# Designing a minibinder against an ABM domain

The site on this target, an ABM domain-containing protein from Pleosporomycetidae, poses a problem of mixed chemistry. Its strands present mostly hydrocarbon side chains, while the neighbouring helices carry hydroxyl groups and charges. A binder must cover the nonpolar surface without leaving polar groups stripped of water and unpaired.

Target sequence: MAGAVHVIAFITAAPGKKDRILEVLVATAAKIKENEPDTLQYEFYWDEKNGQFVFIEKYKNSDAVTAHRGQPYYSEIKALAEAEQLLAAPIEARLIAPVGGFAR

Starting binder, 74 residues: SRAEALFDSLDEPFRNDLLSAYAAFVESPDEEVLARDLEEIARKHKNPRALSYIRSFSPPERIELAELAARDII

Structure prediction before any mutation:
């Protein structure tokens, strides 16, 4: 049986764009929470030193990833980031393996 | 690359199975298991062209093929 998909991802903000990106991310996360029951974790953090949002994501399985990518807001946020020149670098995402630790 | 060309030709259900295979590989890296998983996916999808490419791929090419399914998840 296919297991969970764990992702770490990075959005590098263009100068002066942090607050605008955060606004978009908060709105998008609300839609994810409402529409994607199989996206189990979707948290983002700001790394001041590197000017990046860092994402910690967990999907129930690959079908959950496909459902996530199929949402209208998935394409919309990518188009918006391009149109408003929000990013200083391409989006980076990596699959990672859980190897230990806990969450409460 | 050959992995990119093959990936671009695959439909979404095939790519979804590639993502599952890559997630398993990241959790327990084993190139022989990945090779078998990719061949099984090609057989499941009745795609003899993909099967032929996968069999001819080097281990790095098989990893690249599966990894392409994981790009841009955010």
């Amino acid at each position: 049986m296919a297991g969970a998909v764990h992702v770490i991802a990075f959005i590098t903000a263009a100068p002066g764009k942090k607050d605008r990106i955060l606004e978009v991310l908060v709105a998008t996360a609300a839609k994810i929470k409402e529409n994607e029951p199989d996206t189990l974790q979707y948290e983002f953090y700001w790394d001041e030193k590197n000017g990046q949002f860092v994402f910690i994501e967990k999907y129930k399985n690959s079908d959950a990833v496909t459902a996530h990518r199929g949402q209208p807001y998935y394409s919309e946020i990518k188009a918006l980031a391009e149109a408003e020149q929000l990013l200083a670098a391409p989006i980076e995402a990596r699959l990672i393996a859980p190897v230990g630790g806990f969450a409460r | 690359s050959r992995a990119e060309a093959l990936f671009d030709s695959l439909d979404e259900p095939f790519r979804n199975d590639l993502l599952s295979a890559y997630a398993a590989f990241v959790e327990s890296p084993d190139e022989e298991v990945l090779a078998r998983d990719l061949e099984e996916i090609a057989r499941k999808h009745k795609n003899p062209r993909a099967l032929s490419y996968i069999r001819s791929f080097s281990p790095p090419e098989r990893i690249e093929l599966a990894e392409l399914a994981a790009r841009d998840i955010i």

The binder initially rests its second helix against the target's Ser62, Val65 and Leu95, and its C-terminal tail reaches target residues Ile11, Arg69 and Ile91. Each variant is compared with the working design, the best found up to that point. All structures and binding outcomes here come from computer prediction, not measurement.

## Variant 1

Mutating binder alanine 23 to leucine, aspartate 72 to tryptophan and isoleucine 73 to methionine likely worsens binding, according to the prediction. No reliable complex emerges. Previously, Ala23 grazed the target's Val5 and Leu95, Asp72 made a backbone hydrogen bond with target Tyr74, and Ile73 lay against target Val7, Tyr59, Val65 and Arg69. Added bulk may be responsible, but no mutation can be singled out.

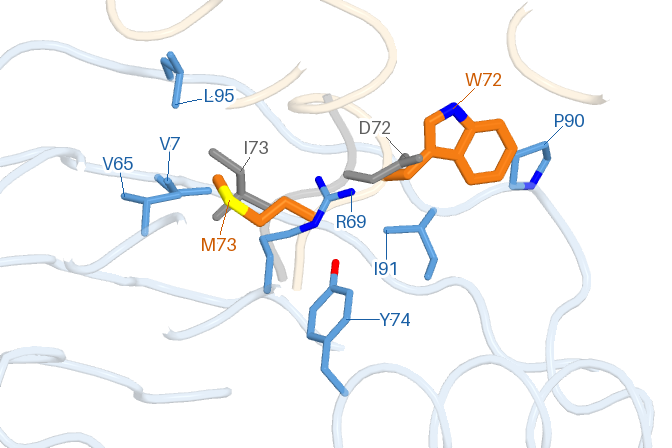
Isoleucine 73 to methionine and aspartate 72 to tryptophan near target Val65, Arg69 and Tyr74, with old side chains gray, new ones orange and target residues blue. The close-ups each come from a single predicted structure, whose polar contacts are dashed; some don't hold up in repeat predictions, and the text doesn't count them.

## Variant 2

With isoleucine 73 changed to threonine and isoleucine 74 to valine, the binder is predicted to grip more tightly. Thr73 trades nonpolar packing for a hydrogen bond to target Arg69. Val74 gives up target Phe55 but retains Ala9, Ile11, Ile91 and a backbone hydrogen bond to His68. Binder Asp72 gains a salt bridge to target Arg69, while binder Arg71 shifts its backbone bond from Arg69 to Ala93. Smaller side chains may let the tail settle among its polar partners. Both mutations enter the working design.

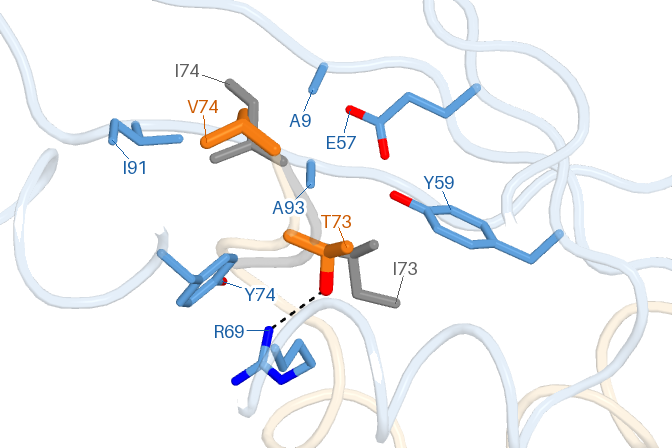
Isoleucine 73 to threonine and isoleucine 74 to valine, with target Ala9, Arg69 and Ile91.

## Variant 3

Against the new working design, leucine 19 to methionine, arginine 71 to tryptophan and aspartate 72 to phenylalanine compute as far worse. The binder's placement becomes uncertain. Leu19 had touched target Val65, Arg71 had bonded to the backbone of target Ala93, and Asp72 had formed salt bridges with target Arg69 and Lys78. Phenylalanine cannot supply that charge pairing, a plausible part of the loss.

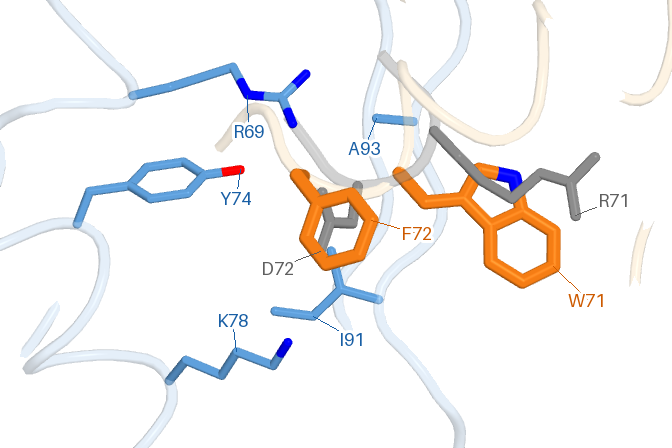
Aspartate 72 to phenylalanine and arginine 71 to tryptophan, with target Arg69, Lys78 and Ala93.

## Variant 4

For alanine 23 to aspartate with aspartate 72 to tyrosine, the forecast is much worse binding. The model finds no dependable pose. Binder position 23, which skimmed target Val5, Ser62 and Leu95, now carries a charge beside largely nonpolar surface, while position 72 loses the charge that paired with target Arg69 and Lys78. Either could be costly.

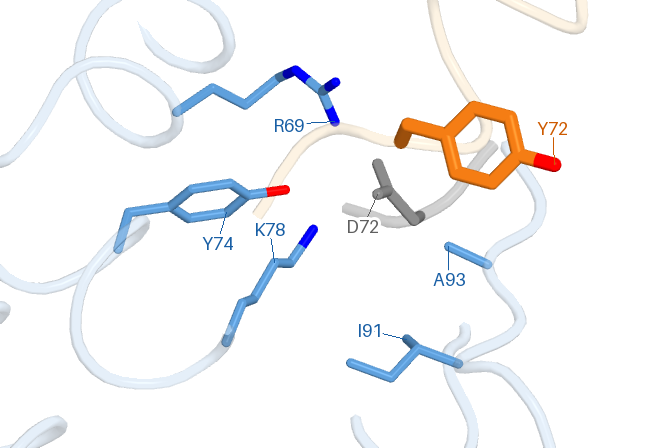
Aspartate 72 to tyrosine, overlaid on the earlier design's pose, near target Arg69, Tyr74 and Lys78.

## Variant 5

The form carrying alanine 69 to aspartate, threonine 73 to valine and valine 74 to phenylalanine is expected to hold the target far less tightly. It cannot be placed with confidence. Binder Ala69 had only brushed target Arg69. Valine resembles Thr73 in shape but lacks the hydroxyl for bonding to that arginine, and phenylalanine may crowd the space Val74 occupied beside target Ile11 and Ile91.

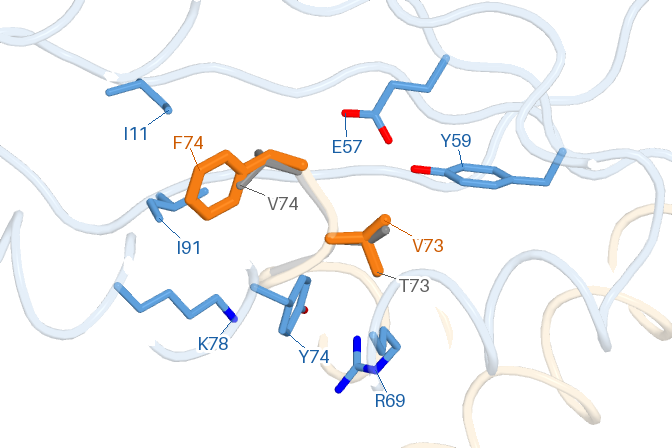
Valine 74 to phenylalanine and threonine 73 to valine, with target Ile11, Arg69 and Ile91.

## Variant 6

Aspartate 72 to asparagine, made alone, lowers predicted binding. Asn72 keeps the backbone hydrogen bonds to target Tyr74 and Lys78 but loses the salt bridges to Arg69 and Lys78 and the packing on Ile91. Binder Thr73 also loses its bond to target Arg69. Because asparagine is nearly the same size as aspartate, the comparison suggests that the negative charge itself matters.

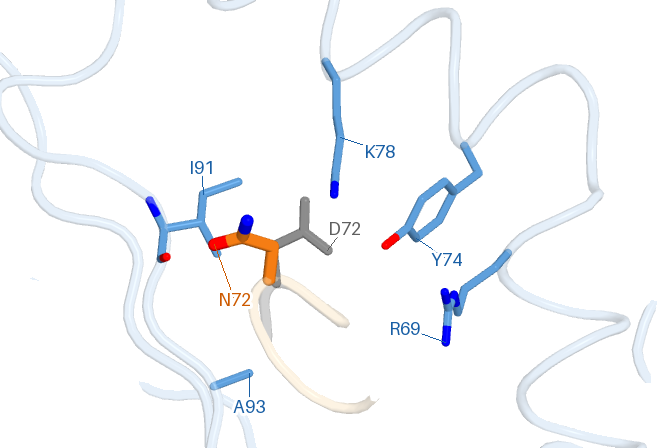
Aspartate 72 to asparagine, with target Arg69, Tyr74 and Lys78.

## Variant 7

In brief, arginine 71 to glutamate gives likely worse binding in the model. The binder's backbone hydrogen bond to target Ala93 disappears, and Glu71 scarcely reaches target Arg69. An acid near a basic patch evidently need not find a partner. Since the lost bond involved no side chain, the effect may be indirect, through the tail's conformation.

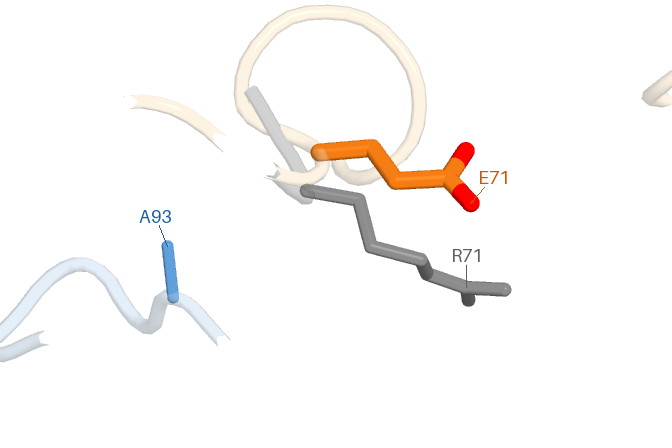
Arginine 71 to glutamate, with target Ala93.

## Variant 8

Changing asparagine 16 to threonine, glutamate 31 to isoleucine and histidine 45 to asparagine yields a binder predicted to hold on more firmly. Asn16 merely packed against target Thr66, whereas Thr16 hydrogen bonds to it. Binder Asp72 adds a hydrogen bond to target Tyr74, Arg71 returns its backbone bond from target Ala93 to Arg69, and Val74 leaves target Ala9. Positions 31 and 45, in the binder's third helix, make no lasting target contact. Thr16 is thus the most direct explanation, though it is not tested alone. All three mutations are carried forward.

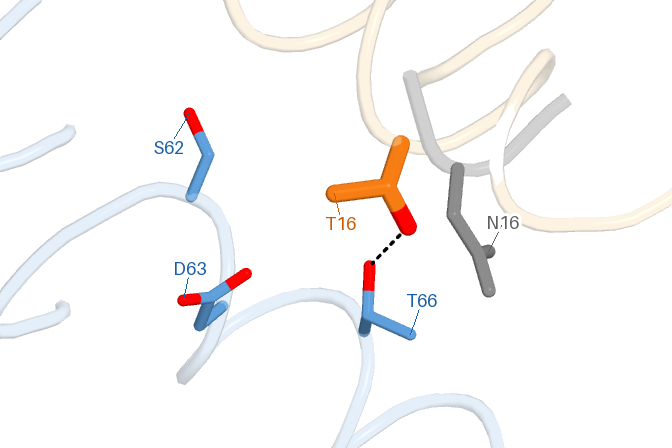
Asparagine 16 to threonine, with target Ser62, Asp63 and Thr66.

## Variant 9

Glutamate 27 to glutamine with arginine 62 to histidine falls far below the working design in predicted binding. Glu27 hardly met the target, whereas Gln27 bonds to the backbone of target Ala4 and packs on Ala97 and Pro98. Binder position 62 stays outside the interface. However, binder Thr16 switches its hydrogen bond from target Thr66 to Arg69, Leu19 leaves target Ser62, and Tyr22 leaves target Leu95. The new contacts may come at the price of shifting the second helix.

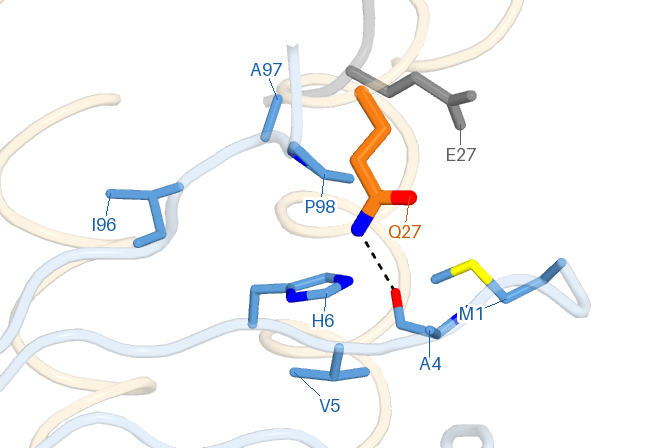
Glutamate 27 to glutamine, with target Ala4, Ala97 and Pro98.

## Variant 10

The computed verdict on valine 26 to glutamate with glutamate 39 to arginine is much weaker binding. No convincing arrangement appears. Binder Val26 had covered target Leu95, Ile96 and Ala97, a nonpolar stretch that offers a carboxylate little compensation for lost water. Glu39 had no stable target contact, making position 26 the likelier cause.

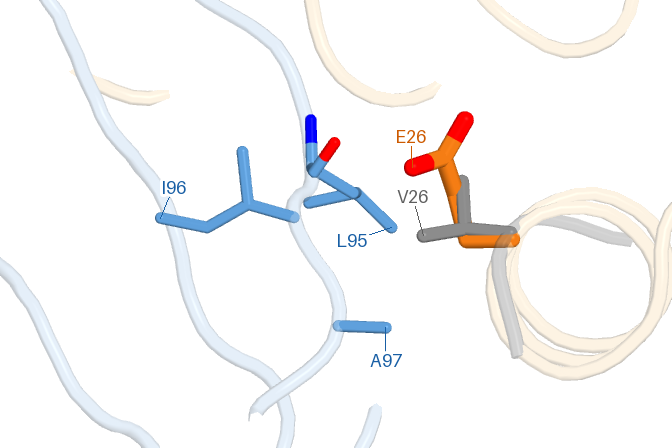
Valine 26 to glutamate, overlaid on the earlier design's pose, near target Leu95, Ile96 and Ala97.

## Variant 11

A binder combining glutamate 27 to glutamine, glutamate 39 to arginine and lysine 46 to aspartate is predicted to grip less tightly. Gln27 again bonds to the backbone of target Ala4, while positions 39 and 46 remain out of contact. As in variant 9, binder Thr16 loses its hydrogen bond to target Thr66 and Leu19 loses target Ser62. The repetition implicates Gln27 without isolating it.

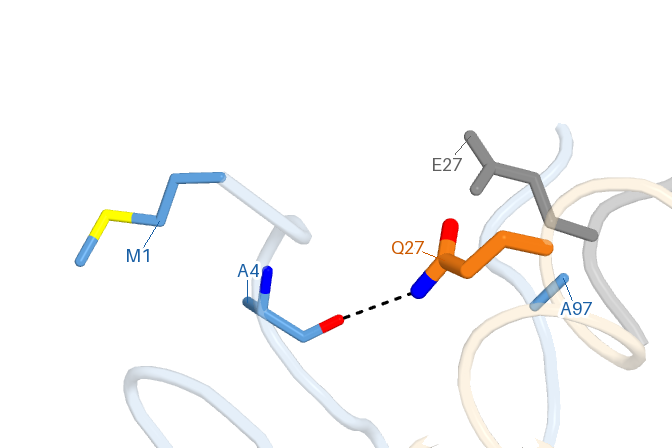
Glutamate 27 to glutamine, with target Met1, Ala4 and Ala97.

## Variant 12

Relative to the working design, alanine 69 to serine with valine 74 to threonine is modelled as far worse. Binder Ser69 gains a backbone hydrogen bond to target Arg69, but binder Arg71 and Asp72 lose their bonds to that arginine. Thr74 keeps target His68 and Ile91 and touches Ala9, yet loses Ile11 and Phe55. A hydroxyl may be poorly suited to this nonpolar pocket, although serine could share the blame.

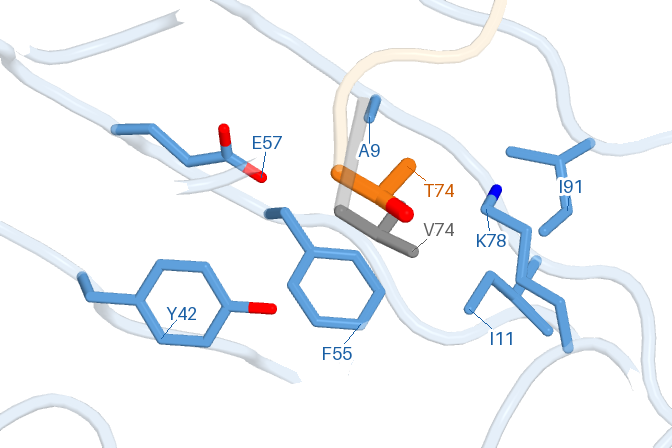
Valine 74 to threonine, with target Ala9, Ile11, Phe55 and Ile91.

## Variant 13

For valine 26 to isoleucine, glutamate 27 to aspartate and threonine 73 to glutamate, the prediction is sharply poorer binding. The complex has no trustworthy pose. The first two mutations are conservative changes beside target Ala97, and the third replaces Thr73, a hydrogen-bond partner of target Arg69, with a longer, charged residue. The earlier contacts do not identify the cause.

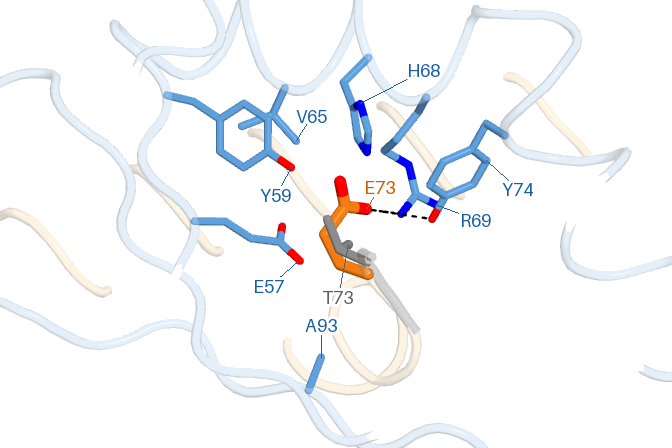
Threonine 73 to glutamate, with target Glu57, Tyr59 and Arg69.

## Variant 14

The leucine 19 to methionine form of the binder is predicted to grip more tightly. Met19 keeps leucine's contacts with target Ser62 and Val65 and extends to Leu95, while binder Asp72 gains packing on target Lys78. The flexible, unbranched side chain appears to span the space between the target's helix and strand. This mutation is retained, and its effect alone suggests that the loss in variant 3 came from its companions.

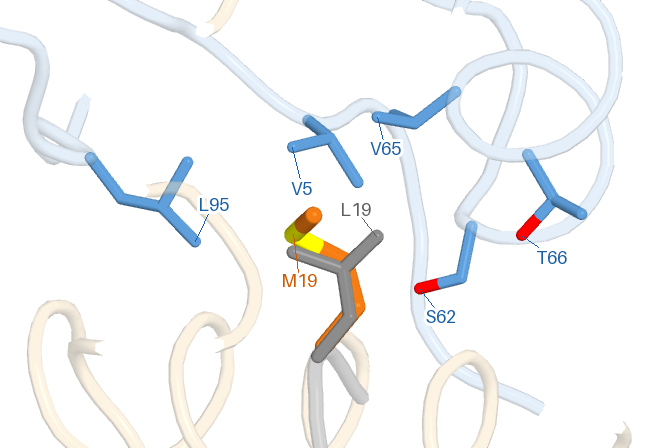
Leucine 19 to methionine, with target Ser62, Val65 and Leu95.

## Variant 15

Alanine 70 to tryptophan with threonine 73 to tyrosine computes as far worse than the working design. Ala70 touched only target Leu95, and Trp70 adds Val5 and Val65. Tyr73 replaces the hydrogen bond to target Arg69 with one to Tyr59 and packs broadly, from Val7 to His68. Meanwhile, binder Thr16 and Met19 both leave target Ser62, and Thr16 loses its bond to Thr66. The rings may lever the second helix out of position, so more contact need not mean a better fit.

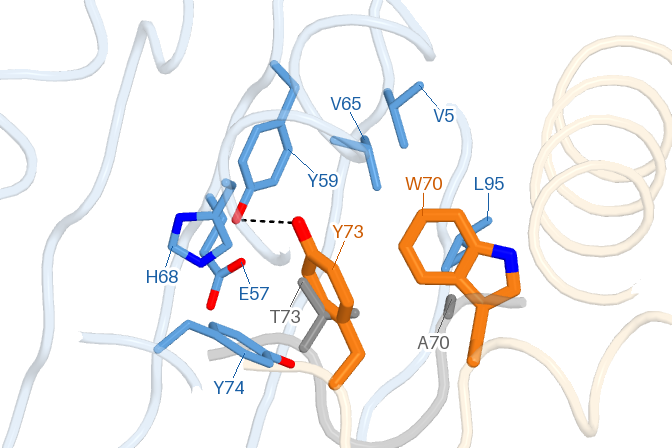
Threonine 73 to tyrosine and alanine 70 to tryptophan, with target Val5, Tyr59, Val65 and Leu95.

## Variant 16

The outlook for tyrosine 22 to glycine, glutamate 27 to isoleucine and valine 74 to histidine is much worse predicted binding. The binding mode is unresolved. Glycine removes the side chain with which binder Tyr22 packed on target Leu95 and bonded to its backbone, and may loosen the helix. Histidine brings a polar ring to the pocket at target Ile11, Phe55 and Ile91. Glu27 had only grazed target Ala97.

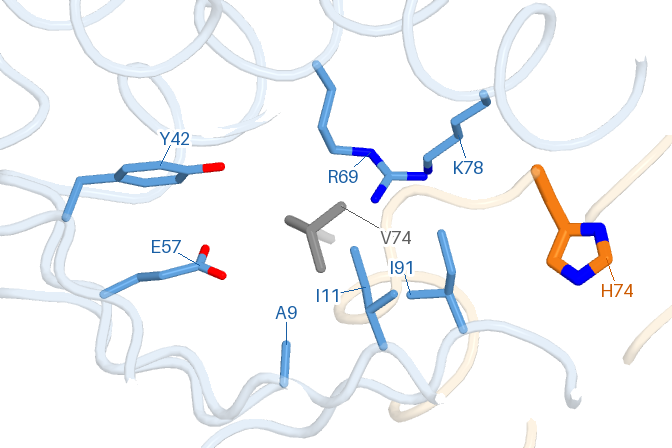
Valine 74 to histidine, overlaid on the earlier design's pose, near target Ala9, Ile11 and Ile91.

## Variant 17

With methionine 19 changed to phenylalanine, valine 26 to leucine and alanine 70 to tyrosine, the expected grip is far weaker. No pose can be assigned reliably. All three original binder residues touched target Leu95, so enlarging them together may overfill the space around it.

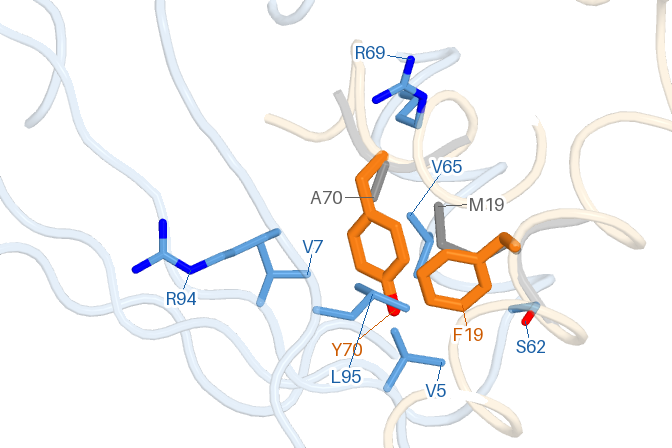
Methionine 19 to phenylalanine and alanine 70 to tyrosine, overlaid on the earlier design's pose, near target Val65 and Leu95.

## What the target asks of a binder

The best design is variant 14, which has a confidently modelled interface and is predicted to bind far better than the start. It carries Thr16, Met19, Ile31, Asn45, Thr73 and Val74.

Final sequence: SRAEALFDSLDEPFRTDLMSAYAAFVESPDIEVLARDLEEIARKNKNPRALSYIRSFSPPERIELAELAARDTV

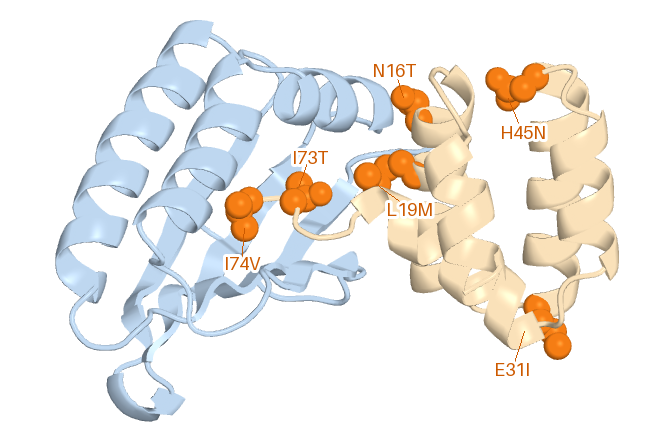
The final complex, with the target pale blue, the binder pale orange and side chains that differ from the start as orange spheres.

Along the binder's second helix, the predictions favor small hydroxyl residues facing the target's helix: Thr16 bonds to target Thr66, and Ser20 to target Ser62. Around target Leu95, they favor flexible Met19, aromatic Tyr22 and compact Val26, with small Ala70 contributing from the binder's last helix.

In the tail, they favor a negative charge at position 72 to pair with target Arg69 and Lys78, a small hydrogen-bonding residue at 73, and a compact nonpolar residue at 74 against target Ile11, Phe55 and Ile91. Arginine is preferred to glutamate at 71.

The predictions argue against neutralizing Asp72. Less certainly, since these mutations come in groups, they disfavor aromatic rings at binder positions 70 to 74, acids at 23 or 26, polar residues at 74, and new contacts that draw the second helix away from target Ser62 and Thr66.